# Substitutions in a minibinder against a MaoC-like protein

The target is a MaoC-like domain-containing protein from Chloroflexota.

Target sequence: MQLGTTFTLRRVLTQDDFNRFAALSGDNNPIHVDPAFSARTAFGKTVAHGMFLYSLVCGLLATHFGNASQITQDLMFPNPSYVGEEVTVSLKVVEIKDSEARLETIVSKPSGEIGLQGETTIRWMAA

Starting binder: MRLRIEIDPDGPGDLKVEPDDPDARVTTNNDPKSRFSTALVESADETFLVIYDRRTGKLLPDRIQ

Folding the sequences together gives this model.
Amino acid sequence: MQLGTTFTLRRVLTQDDFNRFAALSGDNNPIHVDPAFSARTAFGKTVAHGMFLYSLVCGLLATHFGNASQITQDLMFPNPSYVGEEVTVSLKVVEIKDSEARLETIVSKPSGEIGLQGETTIRWMAA
Amino acid sequence: MRLRIEIDPDGPGDLKVEPDDPDARVTTNNDPKSRFSTALVESADETFLVIYDRRTGKLLPDRIQ
Repeated sequence: MQLGTTFTLRRVLTQDDFNRFAALSGDNNPIHVDPAFSARTAFGKTVAHGMFLYSLVCGLLATHFGNASQITQDLMFPNPSYVGEEVTVSLKVVEIKDSEARLETIVSKPSGEIGLQGETTIRWMAA
Repeated sequence: MRLRIEIDPDGPGDLKVEPDDPDARVTTNNDPKSRFSTALVESADETFLVIYDRRTGKLLPDRIQ
């Protein structure tokens, strides 16, 4: 593993994704699950829950860093991510020290805008 | 809203979540005998459910099926 190593995943966001996440999380805010309501807002379309986007980051971590534990995660959600958009989920290694690494965790949109911005510190644990 | 999520390195994997919104309410469940720790963060406009899986050492998507 080297500094700058990057892993990516692309995913089209669907209304079914938002509806299922709302059911699991209990966050039924109509901006996520009601297209007619969202059409009346400045958003115009339904938007992803921030933690749904984070769930995609979790998937990428499980795939590429399966033997590591997370110590921290910082998260921000600078821009909405709309139904129908194809997002790019990325992990980038930005620091390595001993058995720990710091990863930039980003969900970006085709426009170049960021839907999720964050950073996680992981540690490889001896048994 | 910004979240700072920490796993307590000195404890049994206790989940701590700190939003930057002073009006946000955080409800945690950190039973060390449970596989999962959870933190529900609620504000006027946003809700976040954070799950920590002690078996894998990772935060988990909110999908339990």

Nothing here was measured: every structure and every effect on binding is a model's prediction.

## Thr47 to Ile, Asp62 to Pro

On this prediction, changing the binder's Thr47 to Ile and Asp62 to Pro would make binding stronger. Ile47, on a strand, rests against target Asp27 as Thr did. In a binder loop, Pro62 gives up the aspartate's hydrogen bond to the backbone of target Ser25 but still lies against Phe21, Leu24 and Ser25. An uncharged ring may suit this largely nonpolar patch, though neither substitution is isolated. This design becomes the reference, the best so far and the base for further substitutions.

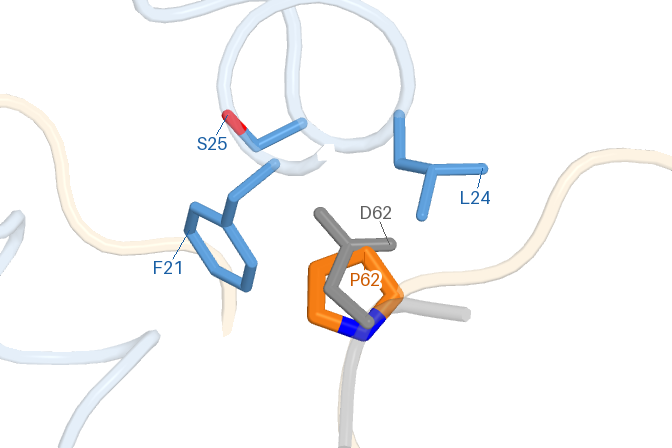
Binder Asp62 to Pro beside target Phe21, Leu24 and Ser25, with the old side chain gray, the new one orange and target residues blue. These views use one predicted model apiece and draw its polar contacts as dashes; only those that persist from model to model count as bonds in the text.

## Glu6 to Asp, Pro62 to Thr, Gln65 to Asn

Against the reference, Glu6 to Asp, Pro62 to Thr and Gln65 to Asn together likely lose on predicted binding. Thr62 keeps target Phe21 but lets go of Leu24 and Ser25, while binder positions 6 and 65 have little or no contact before or after. A new salt bridge from binder Asp10 to target Arg123 is evidently not enough to compensate. The reference stays.

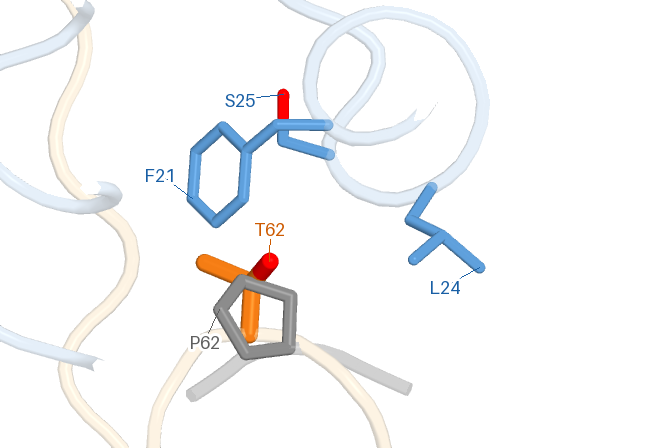
Binder Pro62 to Thr, with target Phe21, Leu24 and Ser25.

## Gln65 to Asn

Alone, Gln65 to Asn seems not to matter for predicted binding. Neither amide, at the binder's tail, holds a steady contact with the target. Neighbouring Ile64 picks up target Phe21 and Phe52 to no evident benefit, and the substitution is not kept.

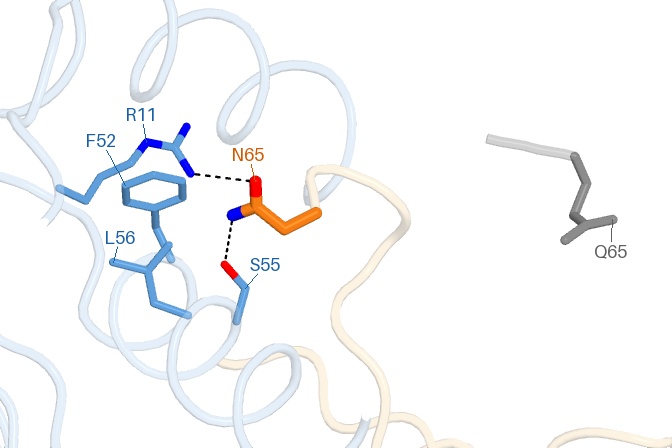
Binder Gln65 to Asn near target Arg11, Phe52, Ser55 and Leu56, with the old binder laid onto the new pose.

## Leu3 to Tyr, Arg4 to Leu

Carrying Leu3 to Tyr and Arg4 to Leu, the binder is expected to attach less firmly. Both sit on its first strand, where position 4 only grazes the target. Tyr3 keeps the backbone hydrogen bond to target Leu75 and reaches Phe77, but binder Phe48 loses that same residue. The new ring may be displacing a useful contact. Both substitutions are dropped.

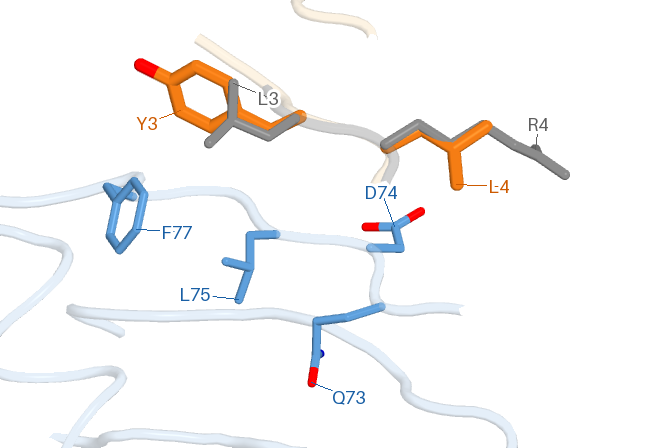
Binder Leu3 to Tyr and Arg4 to Leu, with target Gln73, Asp74, Leu75 and Phe77.

## Ile47 to Thr, Phe48 to Leu, Pro62 to Thr

Here is what Ile47 to Thr, Phe48 to Leu and Pro62 to Thr do in the model: they lower affinity. Thr47 hardly reaches target Asp27, Leu48 holds Met51 but loses Phe77, and Thr62 loses Leu24. Each gives up some packing, so the cost cannot be pinned on one. None is retained.

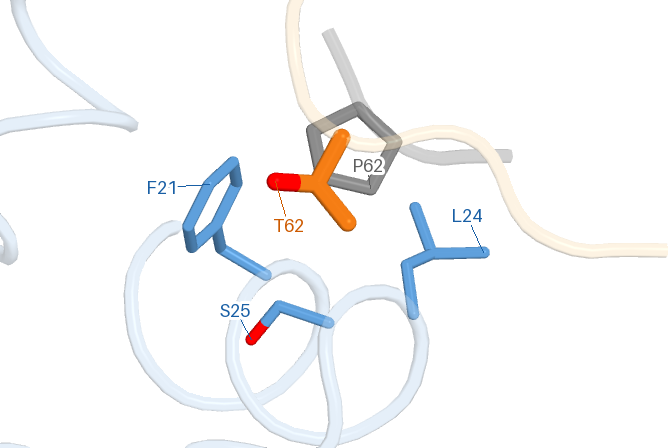
Binder Pro62 to Thr against target Phe21, Leu24 and Ser25.

## Arg2 to Lys, Ile5 to Leu, Pro9 to Gly

The prediction is that Arg2 to Lys, Ile5 to Leu and Pro9 to Gly would make binding much weaker. The contacts do not explain it: Lys2 still meets target Met76, Leu5 still pairs with Gln73, and Gly9 loses only a glancing touch on Arg123. Glycine might loosen the loop after the first strand, but that is conjecture. The reference stands.

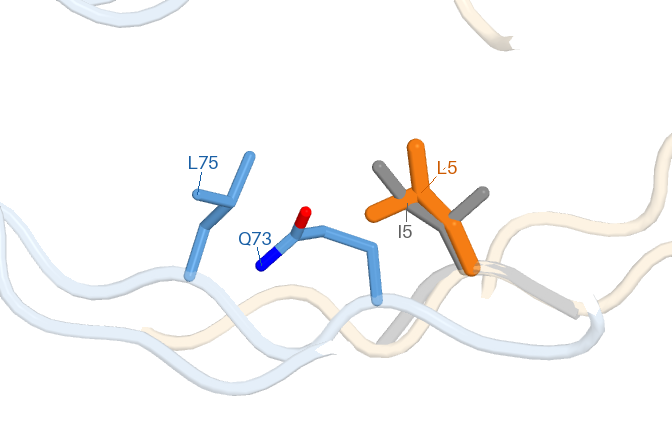
Binder Ile5 to Leu, with target Gln73 and Leu75.

## Lys58 to Val

Compared with the reference, Lys58 to Val likely loses heavily on computed binding. From its binder strand, the lysine lies along target Leu61 and hydrogen bonds to the backbone of Phe65, Gly66 and Ala68. Valine merely brushes Ala68 and Gln70. This target loop probably needs a long side chain ending in a donor for its carbonyls, and valine offers neither reach nor donor. Lys58 stays.

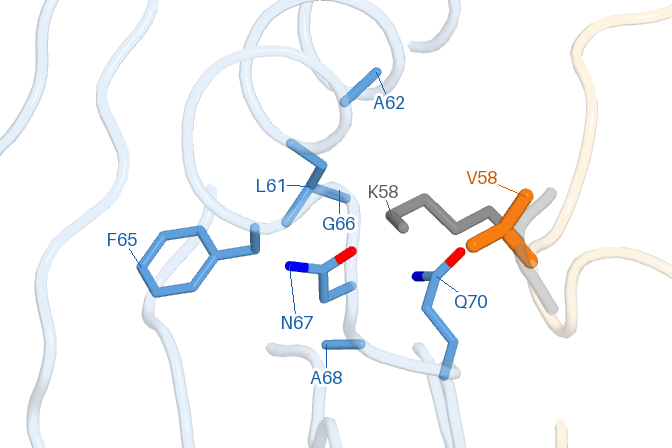
Binder Lys58 to Val, with target Leu61, Ala62, Phe65, Gly66, Asn67, Ala68 and Gln70.

## Arg2 to Tyr, Ile5 to Val

Arg2 to Tyr with Ile5 to Val seems to hurt predicted binding. Tyr2 keeps target Met76 and adds a hydrogen bond to Asp74, while Val5 preserves the contacts with Gln73, so nothing obvious accounts for the loss. Removing a positive charge near Asp74 or trimming bulk at binder position 5 could contribute. The design is set aside.

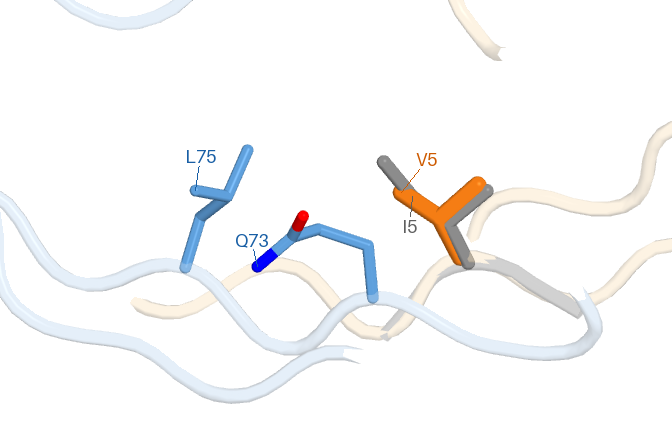
Binder Ile5 to Val beside target Gln73 and Leu75.

## Leu3 to Phe

With Leu3 to Phe, the binder is predicted to hold the target less firmly. The backbone bond to target Leu75 survives, and the ring adds packing against Leu75 and Phe77. Both designs with an aromatic residue here fare worse despite reaching Phe77, which suggests that a ring fits this corner poorly. Leu3 remains.

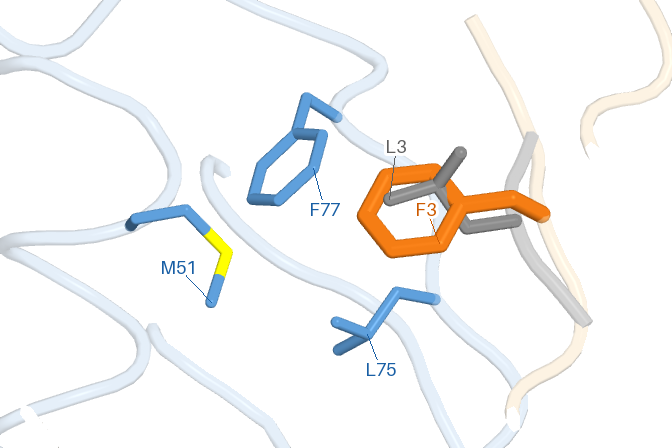
Binder Leu3 to Phe, with target Met51, Leu75 and Phe77.

## Pro62 to Thr

By itself, Pro62 to Thr leaves modelled affinity about unchanged. Thr62 stays against target Phe21 and Ser25 and trades packing on Leu24 for a hydrogen bond to its backbone. The earlier losses involving Thr62 therefore probably arise from the accompanying substitutions or their combination. The reference keeps proline.

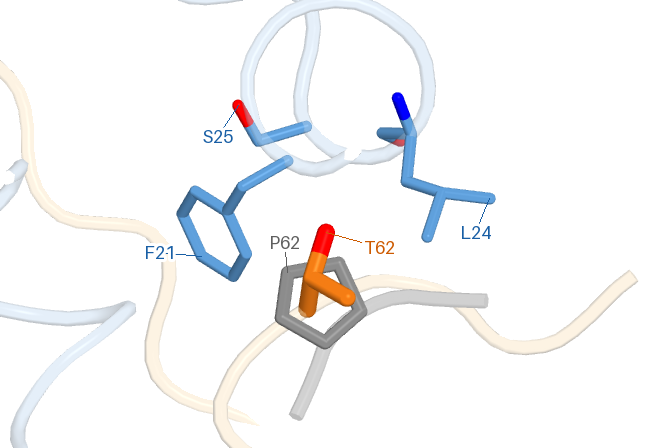
Binder Pro62 to Thr next to target Phe21, Leu24 and Ser25.

## Leu59 to Tyr

On this prediction, Leu59 to Tyr would weaken binding sharply. Leu59, on a binder strand, nestles among target Tyr54, Gln70 and Gln73, and its backbone hydrogen bonds to Gln70. With tyrosine, the model cannot place the binder reliably, perhaps because the ring is too large for that space. The substitution is discarded.

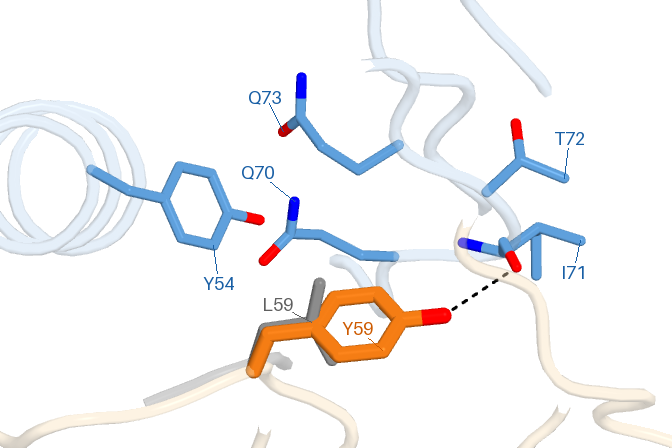
Binder Leu59 to Tyr, with target Tyr54, Gln70, Ile71, Thr72 and Gln73.

## Ile5 to His, Phe48 to Tyr

Against the reference, Ile5 to His with Phe48 to Tyr likely loses by a wide margin on predicted binding. Ile5 lay against target Gln73 and Phe48 against Met51 and Phe77, but the new complex is too uncertain to read. Both substitutions add polar groups that may be costly to bury. Neither is kept.

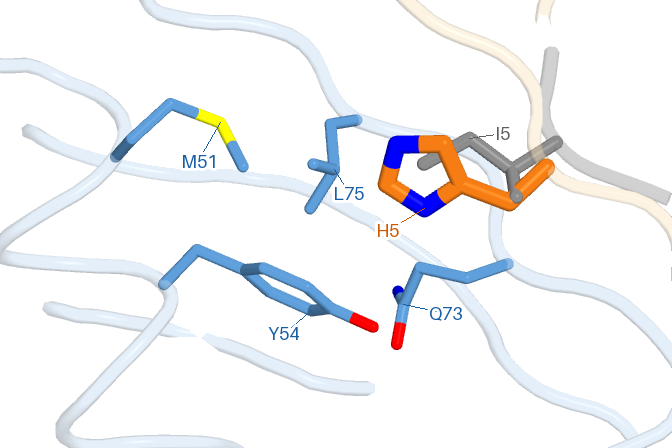
Binder Ile5 to His, with target Met51, Tyr54, Gln73 and Leu75.

## Ile7 to Tyr, Ile47 to Gln, Leu59 to Ala

Together, Ile7 to Tyr, Ile47 to Gln and Leu59 to Ala seem to make little difference to computed binding. Ala59 largely withdraws from the target, binder Gly57 loses its backbone bond to Gln70, and Lys58 loses part of its hold. Meanwhile Tyr7 reaches target Gln70 and hydrogen bonds to Tyr54, possibly making up for the missing leucine. Gln47 still touches target Asp27. The reference is unchanged.

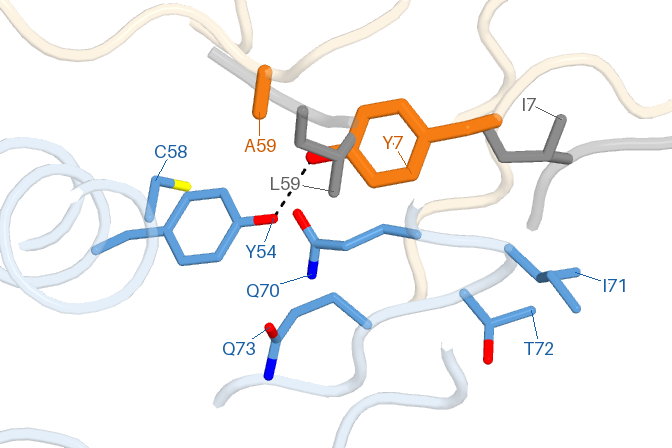
Binder Ile7 to Tyr and Leu59 to Ala, with target Tyr54, Cys58, Gln70, Ile71, Thr72 and Gln73.

## Arg4 to His, Ile47 to Met, Leu59 to Glu

Carrying Arg4 to His, Ile47 to Met and Leu59 to Glu, the binder is expected to grip less firmly. His4 gains a hydrogen bond to target Asp74, and Met47 keeps Asp27. Glu59 lies against target Tyr54 and Cys58 but leaves Gln70 and Gln73, and binder Gly57 and Lys58 again lose contacts. A charge in the leucine's place is a plausible cause, though untested alone. None of these carries forward.

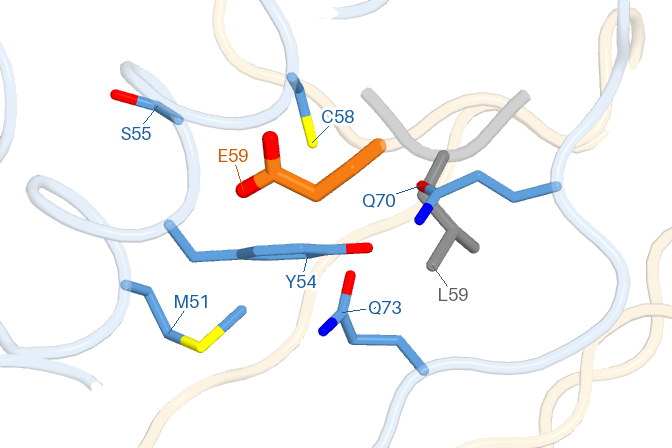
Binder Leu59 to Glu, with target Met51, Tyr54, Ser55, Cys58, Gln70 and Gln73.

## Asp45 to Leu, Gly57 to Ser, Leu59 to Lys

In the model, Asp45 to Leu, Gly57 to Ser and Leu59 to Lys lower affinity greatly. No dependable binding geometry emerges. Asp45, in a binder loop, only skimmed target Asn29, whereas Gly57 and Leu59 both bonded to Gln70. Adding a side chain at 57 or a charge at 59 could disrupt that pairing. The reference holds.

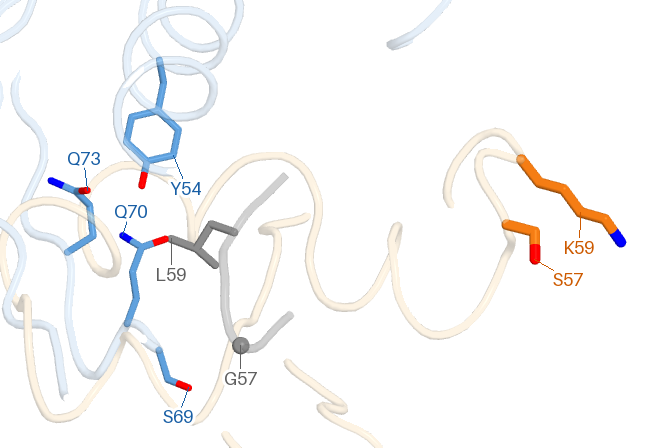
Binder Leu59 to Lys and Gly57 to Ser near target Tyr54, Ser69, Gln70 and Gln73, with the variant laid onto the earlier design's pose.

## Pro61 to Ala

The prediction is that Pro61 to Ala would make binding much stronger. The binder's loop proline touched Ser55 and Cys58 on a target helix, and alanine keeps only Ser55. Elsewhere, binder Phe48 gains target Tyr54 and Leu75, and Pro62 gains Met51, although Lys58 slips off Leu61 and Ile64 off Leu24. A smaller, less constrained residue apparently lets its neighbours settle into the hydrophobic surface. This design becomes the reference.

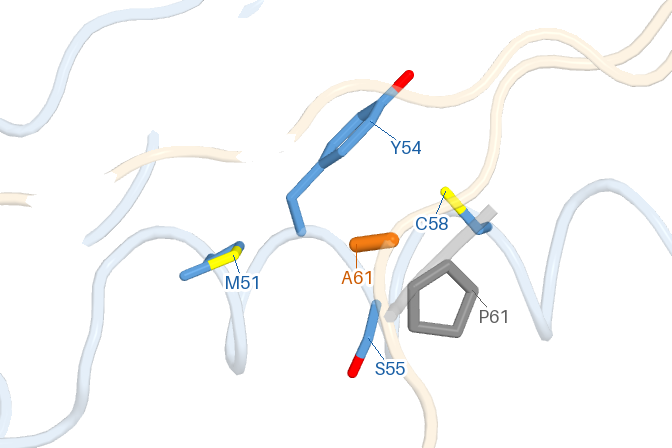
Binder Pro61 to Ala, with target Met51, Tyr54, Ser55 and Cys58.

## Ile7 to Val, Asn29 to Asp, Gln65 to Asn

Against that reference, Ile7 to Val, Asn29 to Asp and Gln65 to Asn likely win on predicted binding. Val7 keeps the backbone bond to target Ile71 while shedding side-chain packing, and binder position 29 stays clear of the target. Asn65 now hydrogen bonds to target Arg11, where glutamine only grazed Arg20. That bond may help, but Asn65 was neutral in an earlier background and is not isolated here. All three enter the reference.

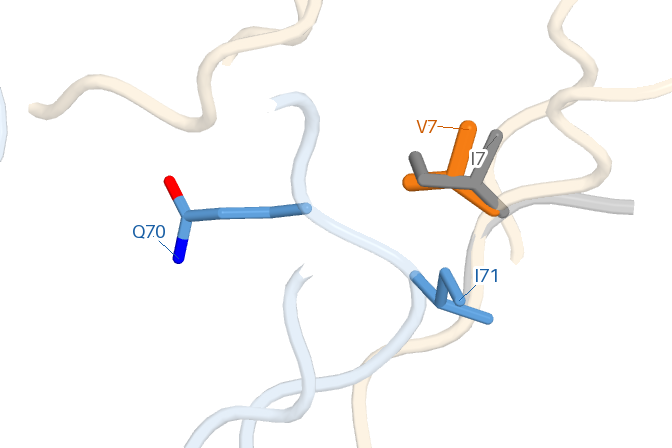
Binder Ile7 to Val, with target Gln70 and Ile71.

## Met1 to Tyr, Arg4 to Leu, Arg63 to Leu

Met1 to Tyr, Arg4 to Leu and Arg63 to Leu seem to hurt modelled binding badly. Tyr1 adds a backbone bond to target Phe77, Leu63 meets Ser55, and Leu4 remains marginal. However, binder Phe48 loses target Tyr54 and Leu75, and Pro62 loses Met51. These are the contacts that arrived with Ala61, which hints that they matter more than the additions. The design is dropped.

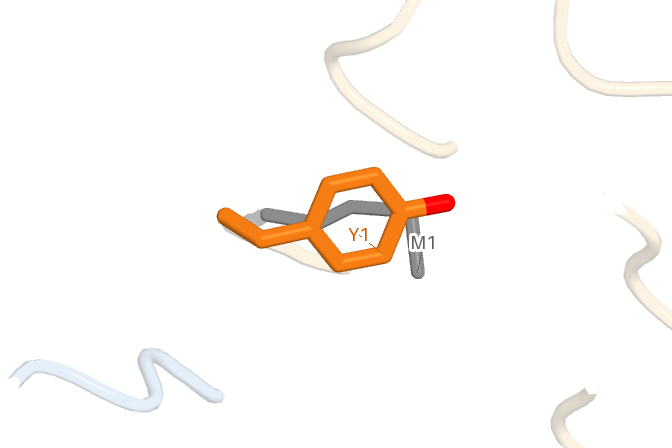
Binder Met1 to Tyr, with no target residue close enough to be drawn.

## Arg2 to Leu, Leu3 to Ser, Ala61 to Phe

With Arg2 to Leu, Leu3 to Ser and Ala61 to Phe, the binder is predicted to attach far less firmly. Arg2 touched target Met76, Leu3 paired with Leu75 and Ala61 sat against Ser55, but the model now finds no convincing arrangement. Phenylalanine may crowd the target helix, though the first-strand substitutions could also be responsible. The reference stays.

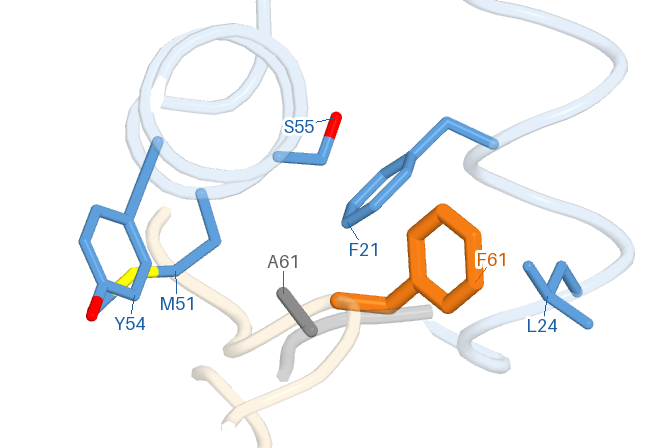
Binder Ala61 to Phe, with target Phe21, Leu24, Met51, Tyr54 and Ser55.

## What this target wants

The best design is the one completed by Ile7 to Val, Asn29 to Asp and Gln65 to Asn, which also carries Ile47, Ala61 and Pro62. Its predicted binding is far better than the starting binder's, and its interface is modelled with confidence.

Final binder: MRLRIEVDPDGPGDLKVEPDDPDARVTTDNDPKSRFSTALVESADEIFLVIYDRRTGKLLAPRIN

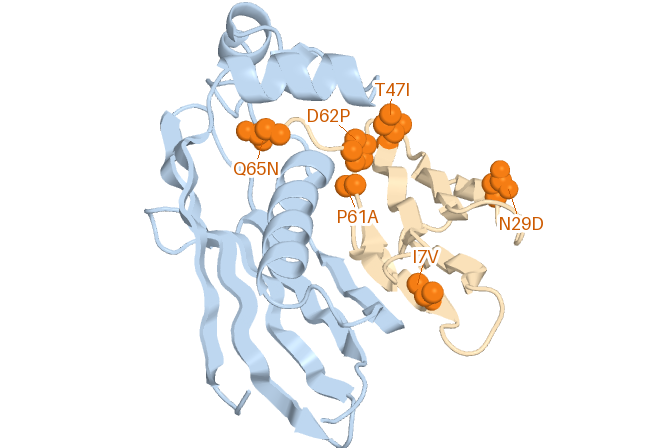
The whole final complex, with the target pale blue, the binder pale orange and the side chains that differ from the start as orange spheres.

The predictions favor preserving the backbone pairing of binder Leu3, Ile5 and Val7 with target Leu75, Gln73 and Ile71, and of binder Gly57 and Leu59 with target Gln70. They favor the long, hydrogen-bonding Lys58 at the target's loop, and Phe48 against the hydrophobic surface of target Met51, Tyr54, Leu75 and Phe77.

In the binder's closing loop, they favor a small alanine at 61, the clearest single gain. Proline or threonine serves at 62 beside target Phe21, while Ile64 covers target Phe21 and Phe52. Ile47 beside target Asp27 and Asn65 beside Arg11 are reasonable choices, though both improve the design only in combination with other substitutions.

The predictions argue against aromatic rings at binder positions 3 and 59 and a short nonpolar side chain at 58. Less certainly, they disfavor charge at 59, bulk at 61, and replacing Arg2, Arg4, Ile5 or Phe48. An added contact is no guarantee of better predicted binding, especially when it comes at the expense of the packing around binder Phe48.